Reading the interface between a minibinder and a Dabb family protein

The surface this binder covers has two parts: a helical patch that mixes polar and hydrophobic side chains, and a neighboring strand where acidic residues flank a phenylalanine and a methionine. It belongs to a Dabb family protein from Cytophagaceae, and the binder is a helical miniprotein of 92 residues. All structures and binding changes described here are a computational model's predictions, not laboratory observations.

Target sequence: MLSPISHTAVLKFKPAVSEQEKLEFFKALKNLESISGVQKLEISKQISTKNHFEYFFSMIFDTQEIYDAYSNHSLHNEFVQTYWIPLVEDFMEIDTIKI

Starting binder sequence: QVLGEPSPENLEYLRRIIQRGGTGAAFREAFLSILLGPEEAEELRDPMAYHVYQFYRMLSRARNEEDLERALEALRRSKEAAEEAKRELRRR

Predicted starting complex, target first:
Amino acid sequence: MLSPISHTAVLKFKPAVSEQEKLEFFKALKNLESISGVQKLEISKQISTKNHFEYFFSMIFDTQEIYDAYSNHSLHNEFVQTYWIPLVEDFMEIDTIKI
Amino acid sequence: QVLGEPSPENLEYLRRIIQRGGTGAAFREAFLSILLGPEEAEELRDPMAYHVYQFYRMLSRARNEEDLERALEALRRSKEAAEEAKRELRRR
């Protein structure tokens, strides 16, 4: 069995995004846990000044096939269209397996 | 890079942005600048946002030559979408 995949992203919101819109964004992000195979969703705020990203999240998938199914799931695509694209100014994604 | 025209060279340029740790914003700027030129890229940021995201996904998941050939075709279709978005913008 291959190692589980950790899917991690850091993001920065657009300047005009309100605190209420951020709360709604994170509520919608939390709801992605309902998608089959999503594990250990963690959401965090950056406290350092080492780069311009404001927030971090990660989730774990047991296999590539499960990750791909998540990426194509209608709830994921709705989140992307409703929250991610309109509110996120910039991001970086990293997918890893344990050494 | 060659602005305004999809090409294998422009596809490789976009792929290298991802491989060198470029952020989502860097990718968006490069993608739209290749299709439209830098001035129009900013004007069409919002109308093209979904298309940029879908292309980013496709290119970041490409693993072999067949995937890259598919991505080049998607880049050509993105040019068509960008020209349509430009026409919509001009009606305003």
């Amino acid at each position: 069995m291959l190692s589980p995949i950790s899917h991690t992203a850091v993001l920065k919101f657009k300047p005009a995004v309100s605190e209420q819109e951020k709360l709604e964004f994170f509520k919608a992000l939390k709801n992605l846990e309902s998608i089959s195979g999503v594990q250990k969703l963690e959401i965090s705020k950056q406290i350092s000044t080492k780069n311009h990203f404001e927030y971090f999240f990660s989730m774990i998938f047991d296999t590539q096939e499960i990750y791909d199914a998540y990426s194509n799931h209608s709830l994921h695509n709705e989140f992307v269209q409703t929250y991610w694209i309109p509110l996120v100014e910039d991001f970086m994604e990293i997918d890893t397996i344990k050494i | 890079q060659v602005l305004g025209e999809p090409s294998p060279e422009n596809l490789e340029y976009l792929r290298r942005i991802i491989q060198r740790g470029g952020t989502g914003a860097a990718f968006r700027e490069a993608f739209l600048s290749i299709l439209l030129g830098p001035e129009e890229a900013e004007e069409l940021r919002d109308p093209m946002a979904y298309h940029v995201y879908q292309f980013y996904r496709m290119l970041s998941r490409a693993r072999n030559e067949e995937d890259l050939e598919r991505a080049l075709e998607a880049l050509r279709r993105s040019k068509e979408a960008a020209e349509e978005a430009k026409r919509e913008l001009r009606r305003r």

At the start, binder residues T23, G24 and A25, where a loop enters helix 2, gather around D90 on the target strand. From binder helix 3, Y50 rests against target Q81 and I85, Y53 against V80, W84 and I85, and Y56 against F91. Binder R45 and R61 form salt bridges with target E89 and D68, respectively. Each design below is made from, and compared with, the best so far, called the working design.

Design 1 combines T23→G, Y53→F and R61→M, and the model finds it much less likely to bind. Binder T23 loses the side chain that touches target F53 and hydrogen bonds to D90, binder Y53 loses its hydroxyl, and methionine cannot pair with target D68 as arginine does. No reliable binding position emerges, so the three effects cannot be separated.

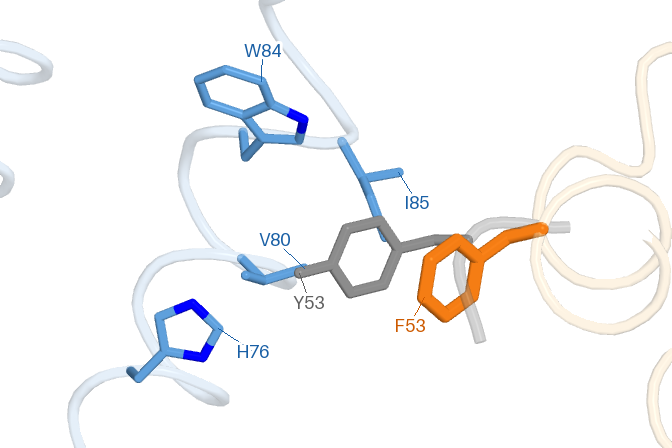
Binder Y53→F, overlaid on the earlier pose near target V80, W84 and I85, with the old side chain gray, the new one orange and target residues blue. Only one of the repeated predictions is pictured each time, with dashes for its possible hydrogen bonds; the text counts only contacts that most of the models share.

Design 2, with R45→H, D46→Y and R61→K, is also far less likely to bind, by the model, which cannot place it with confidence. Binder D46 has no steady contact to lose, but the two arginines pair with target E89 and D68. Histidine is shorter and mostly neutral, and lysine has less reach, so weaker salt bridges are one possible cause.

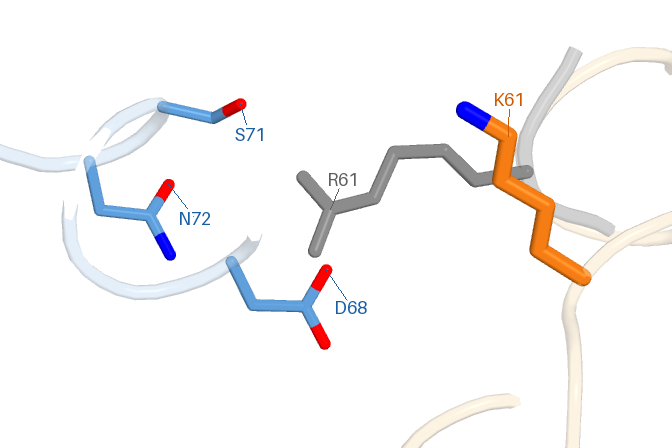
Binder R61→K, overlaid on the earlier pose near target D68, S71 and N72.

Design 3 makes Y56→W, R57→L and R61→L, and the predicted chance of binding falls steeply. The edits put a larger ring beside target F91 and replace two charged side chains along a polar stretch, near target D68, S71, N72 and N77. Leucine offers that stretch no hydrogen bonds, though the pose is too uncertain to show which edit matters.

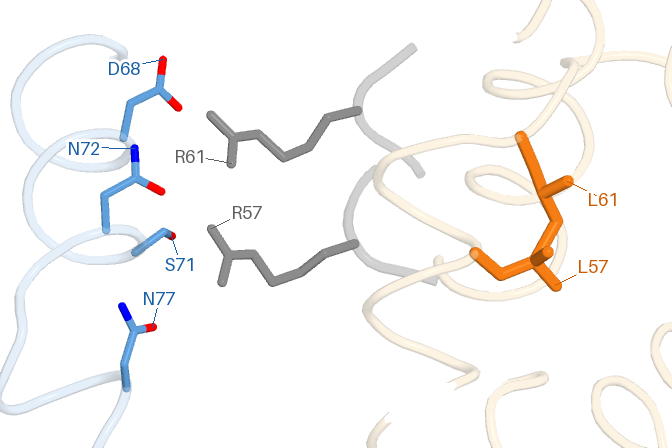
Binder R57→L and R61→L, overlaid on the earlier pose near target D68, S71, N72 and N77.

With T23→H, G24→L and Y53→I, design 4 is much less likely to bind in the model. Binder G24 makes backbone hydrogen bonds to target D90 and F91, a close approach that leucine might disturb. Histidine replaces the threonine bonded to D90, and isoleucine removes the broad ring lying on the target's helical patch. These remain guesses, since the model settles on no clear arrangement.

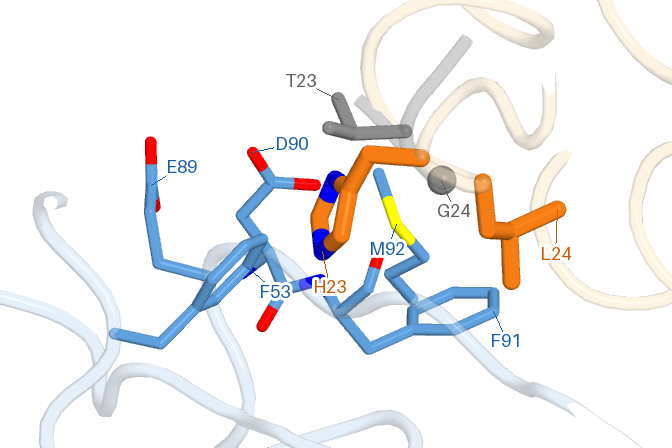
Binder T23→H and G24→L, overlaid on the earlier pose near target F53, D90, F91 and M92.

Design 5 makes the single edit Y50→E and is more likely to bind, by the model. The tyrosine's packing against target Q81 and I85 gives way to a hydrogen bond from glutamate to Q81, whose amide is a good donor. Elsewhere, binder R28 gains a salt bridge to target E89 and a hydrogen bond to its backbone, while binder R57 bonds to the backbone of target S71. The benefit may therefore come partly from how the whole binder settles. This becomes the working design.

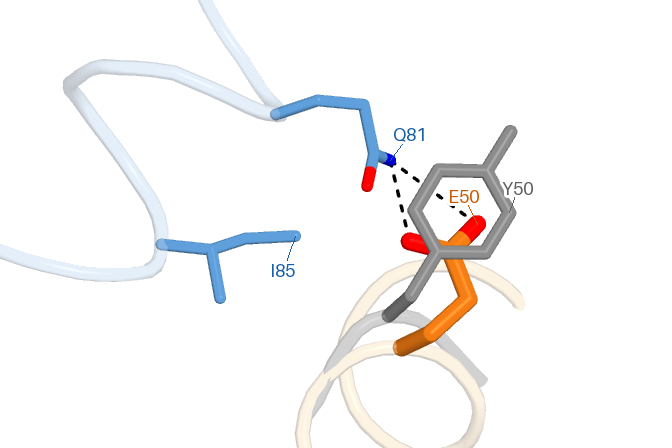
Binder Y50→E beside target Q81 and I85.

Design 6 brings V2→A, A26→E and E50→P, and the model rates it more likely to bind. Binder positions 2 and 26 have no steady target contact before or after. Proline gives up the hydrogen bond to target Q81 and only grazes I85, which suggests that bond is dispensable. The contacts do not explain the gain, and all three edits pass into the working design together.

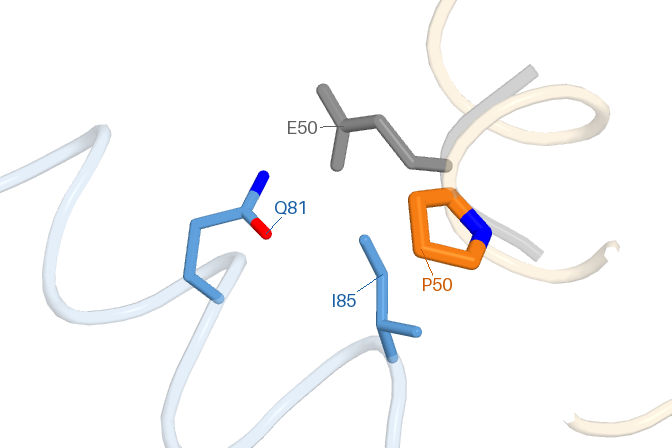
Binder E50→P beside target Q81 and I85.

Design 7 changes only E65→R, and binding becomes far less likely in the model. Binder E65, in helix 4, has no steady contact with the target, yet the variant cannot be placed reliably. Reversing the charge might upset the binder's own electrostatics, but the contacts offer no explanation.

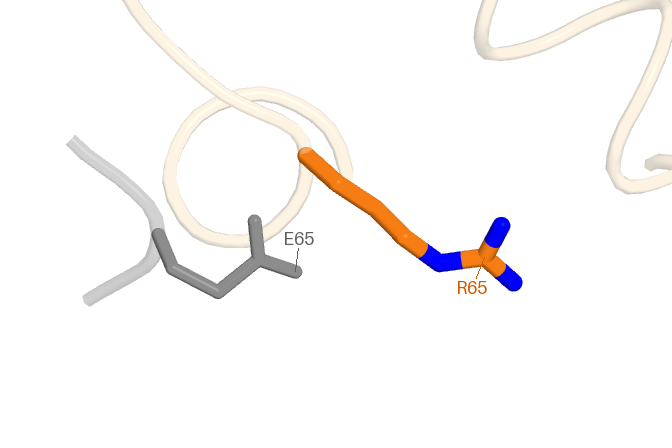
Binder E65→R, overlaid on the earlier pose, with no target residue close enough to draw.

Design 8 joins T23→G, G24→F and R28→L, and is predicted to be much less likely to bind. All three positions face the target strand: T23 touches M92 and bonds to D90, G24 bonds to D90 and F91, and R28 holds E89. Leucine cannot replace that salt bridge. Altering so much along one strand may be why the model finds no dependable fit.

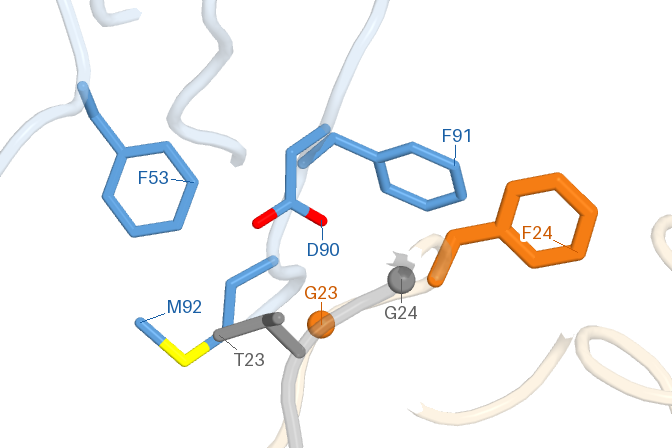
Binder T23→G and G24→F beside target F53, D90, F91 and M92.

Design 9 combines T23→G, A25→R and M48→F, and comes out more likely to bind, by the model. Binder R25 keeps alanine's backbone hydrogen bond and packing with target D90 and adds a salt bridge to E89. Binder G23 only brushes target F91, and position 48 still has no steady contact. Elsewhere, binder G24 loses its backbone hydrogen bonds and R45 its salt bridge, while Y56 gains packing against target E93. Arginine suits an acidic strand, but no one edit can take the credit. All three enter the working design.

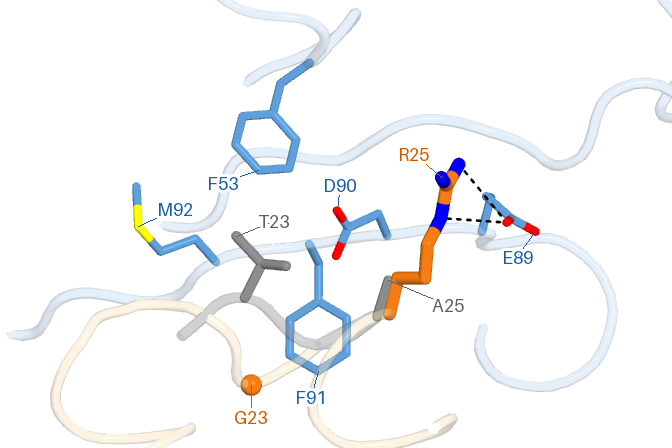
Binder A25→R and T23→G beside target F53, E89, D90, F91 and M92.

Design 10 carries G24→Y, S33→R and M58→A, and the model judges it far less likely to bind. Where binder G24 only skims target D90 and F91, tyrosine restores the backbone hydrogen bonds and lies against F91. Binder Y53 also reaches F91, but Y56 loses its packing with target E93. Binder positions 33 and 58 make no steady contact either way, so any effect of theirs is probably indirect.

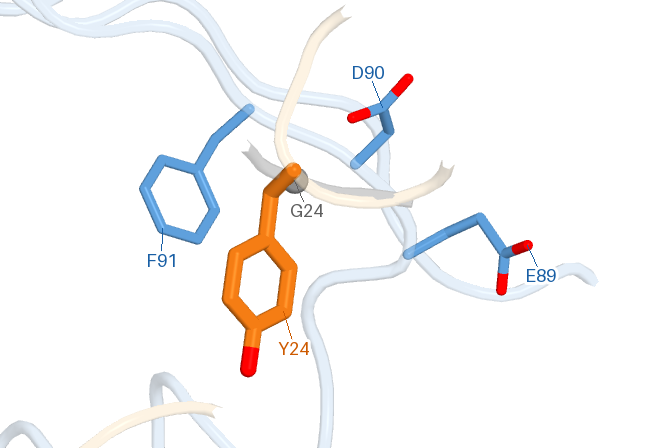
Binder G24→Y beside target E89, D90 and F91.

Design 11 has G24→F alone, and its modelled likelihood of binding drops sharply. Phenylalanine makes the same backbone bonds to target D90 and F91, and both it and binder Y53 press against F91. Meanwhile, binder Y56 loses both its packing and its hydrogen bond with target E93. The added ring seems to gain local contacts at the cost of others along the strand.

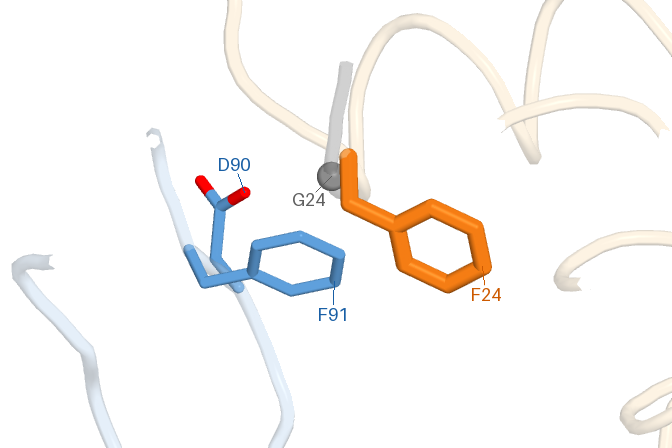
Binder G24→F beside target D90 and F91.

Design 12 isolates G24→Y, which is enough to make binding much less likely, by the model. The contacts with target D90 and F91 reappear, and binder R25 gains a hydrogen bond to target H52. However, binder Y56 again lets go of target E93, and binder R57 loses its packing against target S71. A bulky residue at position 24 probably shifts the binder into a poorer fit, even as it adds hydrogen bonds.

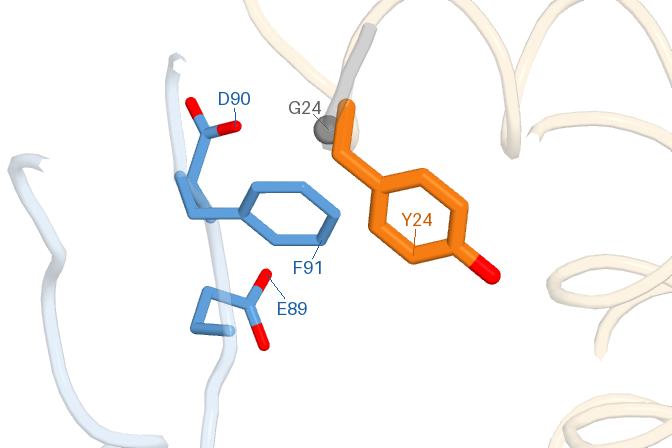
Binder G24→Y as a single edit, beside target E89, D90 and F91.

In design 13, A49→V leaves the binder far less likely to bind in the model. Alanine lightly touches target I85, whereas valine has no steady contact, and binder R61 gains a salt bridge to target D68. These changes do not account for so large a loss. Valine's branched side chain may sit less comfortably in helix 3.

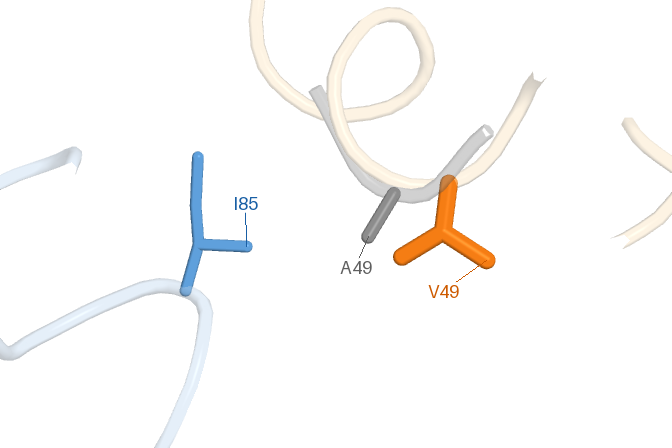
Binder A49→V beside target I85.

Design 14 makes R61→K and is about as likely to bind as the working design, by the model. Arginine's hydrogen bond to target S71 fades to a glancing contact. That bond appears to matter little, at least when the positive charge stays. The working design keeps R61.

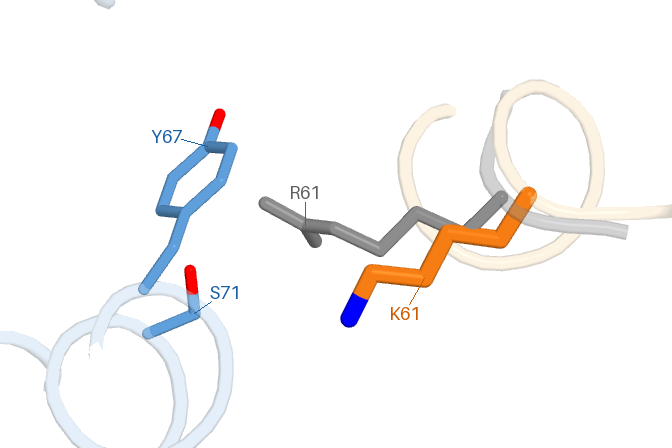
Binder R61→K beside target Y67 and S71.

Design 15 groups G21→F, G24→L and P50→N, and the model makes it much less likely to bind. Beforehand, the two binder glycines lightly touch the target strand around F91, and the proline brushes target Q81 and I85. Afterward, the binder's placement is uncertain. Crowding in the loop would fit the other results at position 24, though any of the edits could contribute.

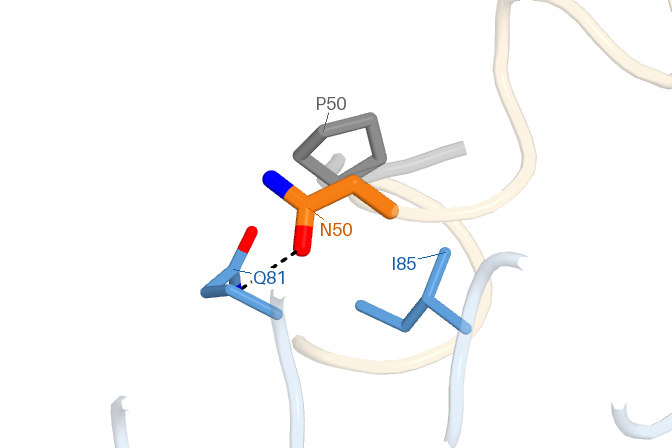
Binder P50→N beside target Q81 and I85.

Design 16, with R25→S, leaves the predicted likelihood of binding essentially unchanged. Serine loses the salt bridge to target E89 but keeps the backbone bond and packing with D90, and adds a hydrogen bond of its own to D90. Either that bond compensates or the salt bridge contributes little. The working design keeps R25.

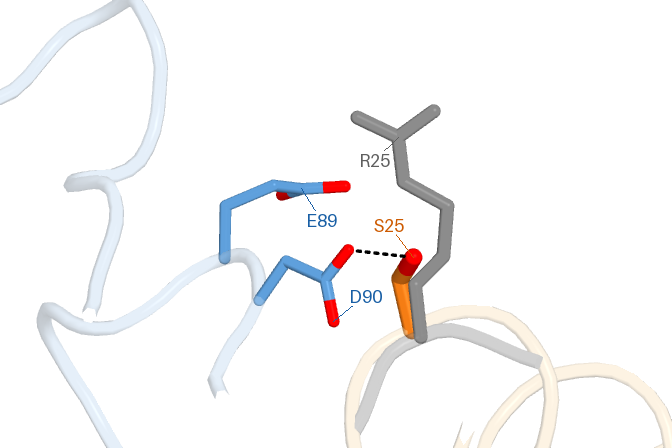
Binder R25→S beside target E89 and D90.

The best of the series is design 9, which is far more likely to bind than the starting binder, by the model, and has a confidently predicted interface. It differs from the start by V2→A, T23→G, A25→R, A26→E, M48→F and Y50→P.

Final binder sequence: QALGEPSPENLEYLRRIIQRGGGGREFREAFLSILLGPEEAEELRDPFAPHVYQFYRMLSRARNEEDLERALEALRRSKEAAEEAKRELRRR

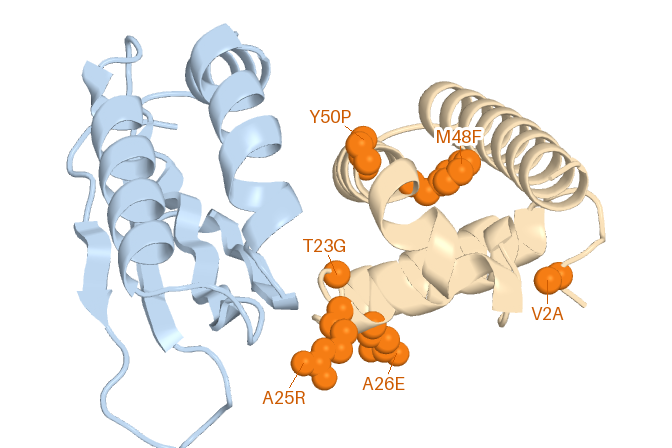
The whole final complex, with the target pale blue, the binder pale orange and the side chains that differ from the start as orange spheres.

The predictions favor a binder that holds the target's acidic strand and its helical patch together. Along the strand, binder R28 pairs with target E89, and binder position 25 bonds through its backbone to target D90, with arginine and serine serving about equally. Aromatic side chains supply the packing: binder Y53 covers target V80 and I85, while binder Y56 lies against target F91 and E93 and hydrogen bonds to E93. Long, positively charged side chains meet the polar end of the patch, with binder R57 bonding to target S71 and N72, and either arginine or lysine at position 61. The roles of R28, Y53, Y56 and R57 are inferred from contacts and combined edits, since none is changed alone.

The predictions also favor keeping glycine at binder position 24, alanine at 49 and glutamate at 65, and the better designs carry glutamate or proline in place of tyrosine at 50. They argue against an aromatic ring at 24, valine at 49 and arginine at 65, each of which is enough by itself to make binding much less likely in the model.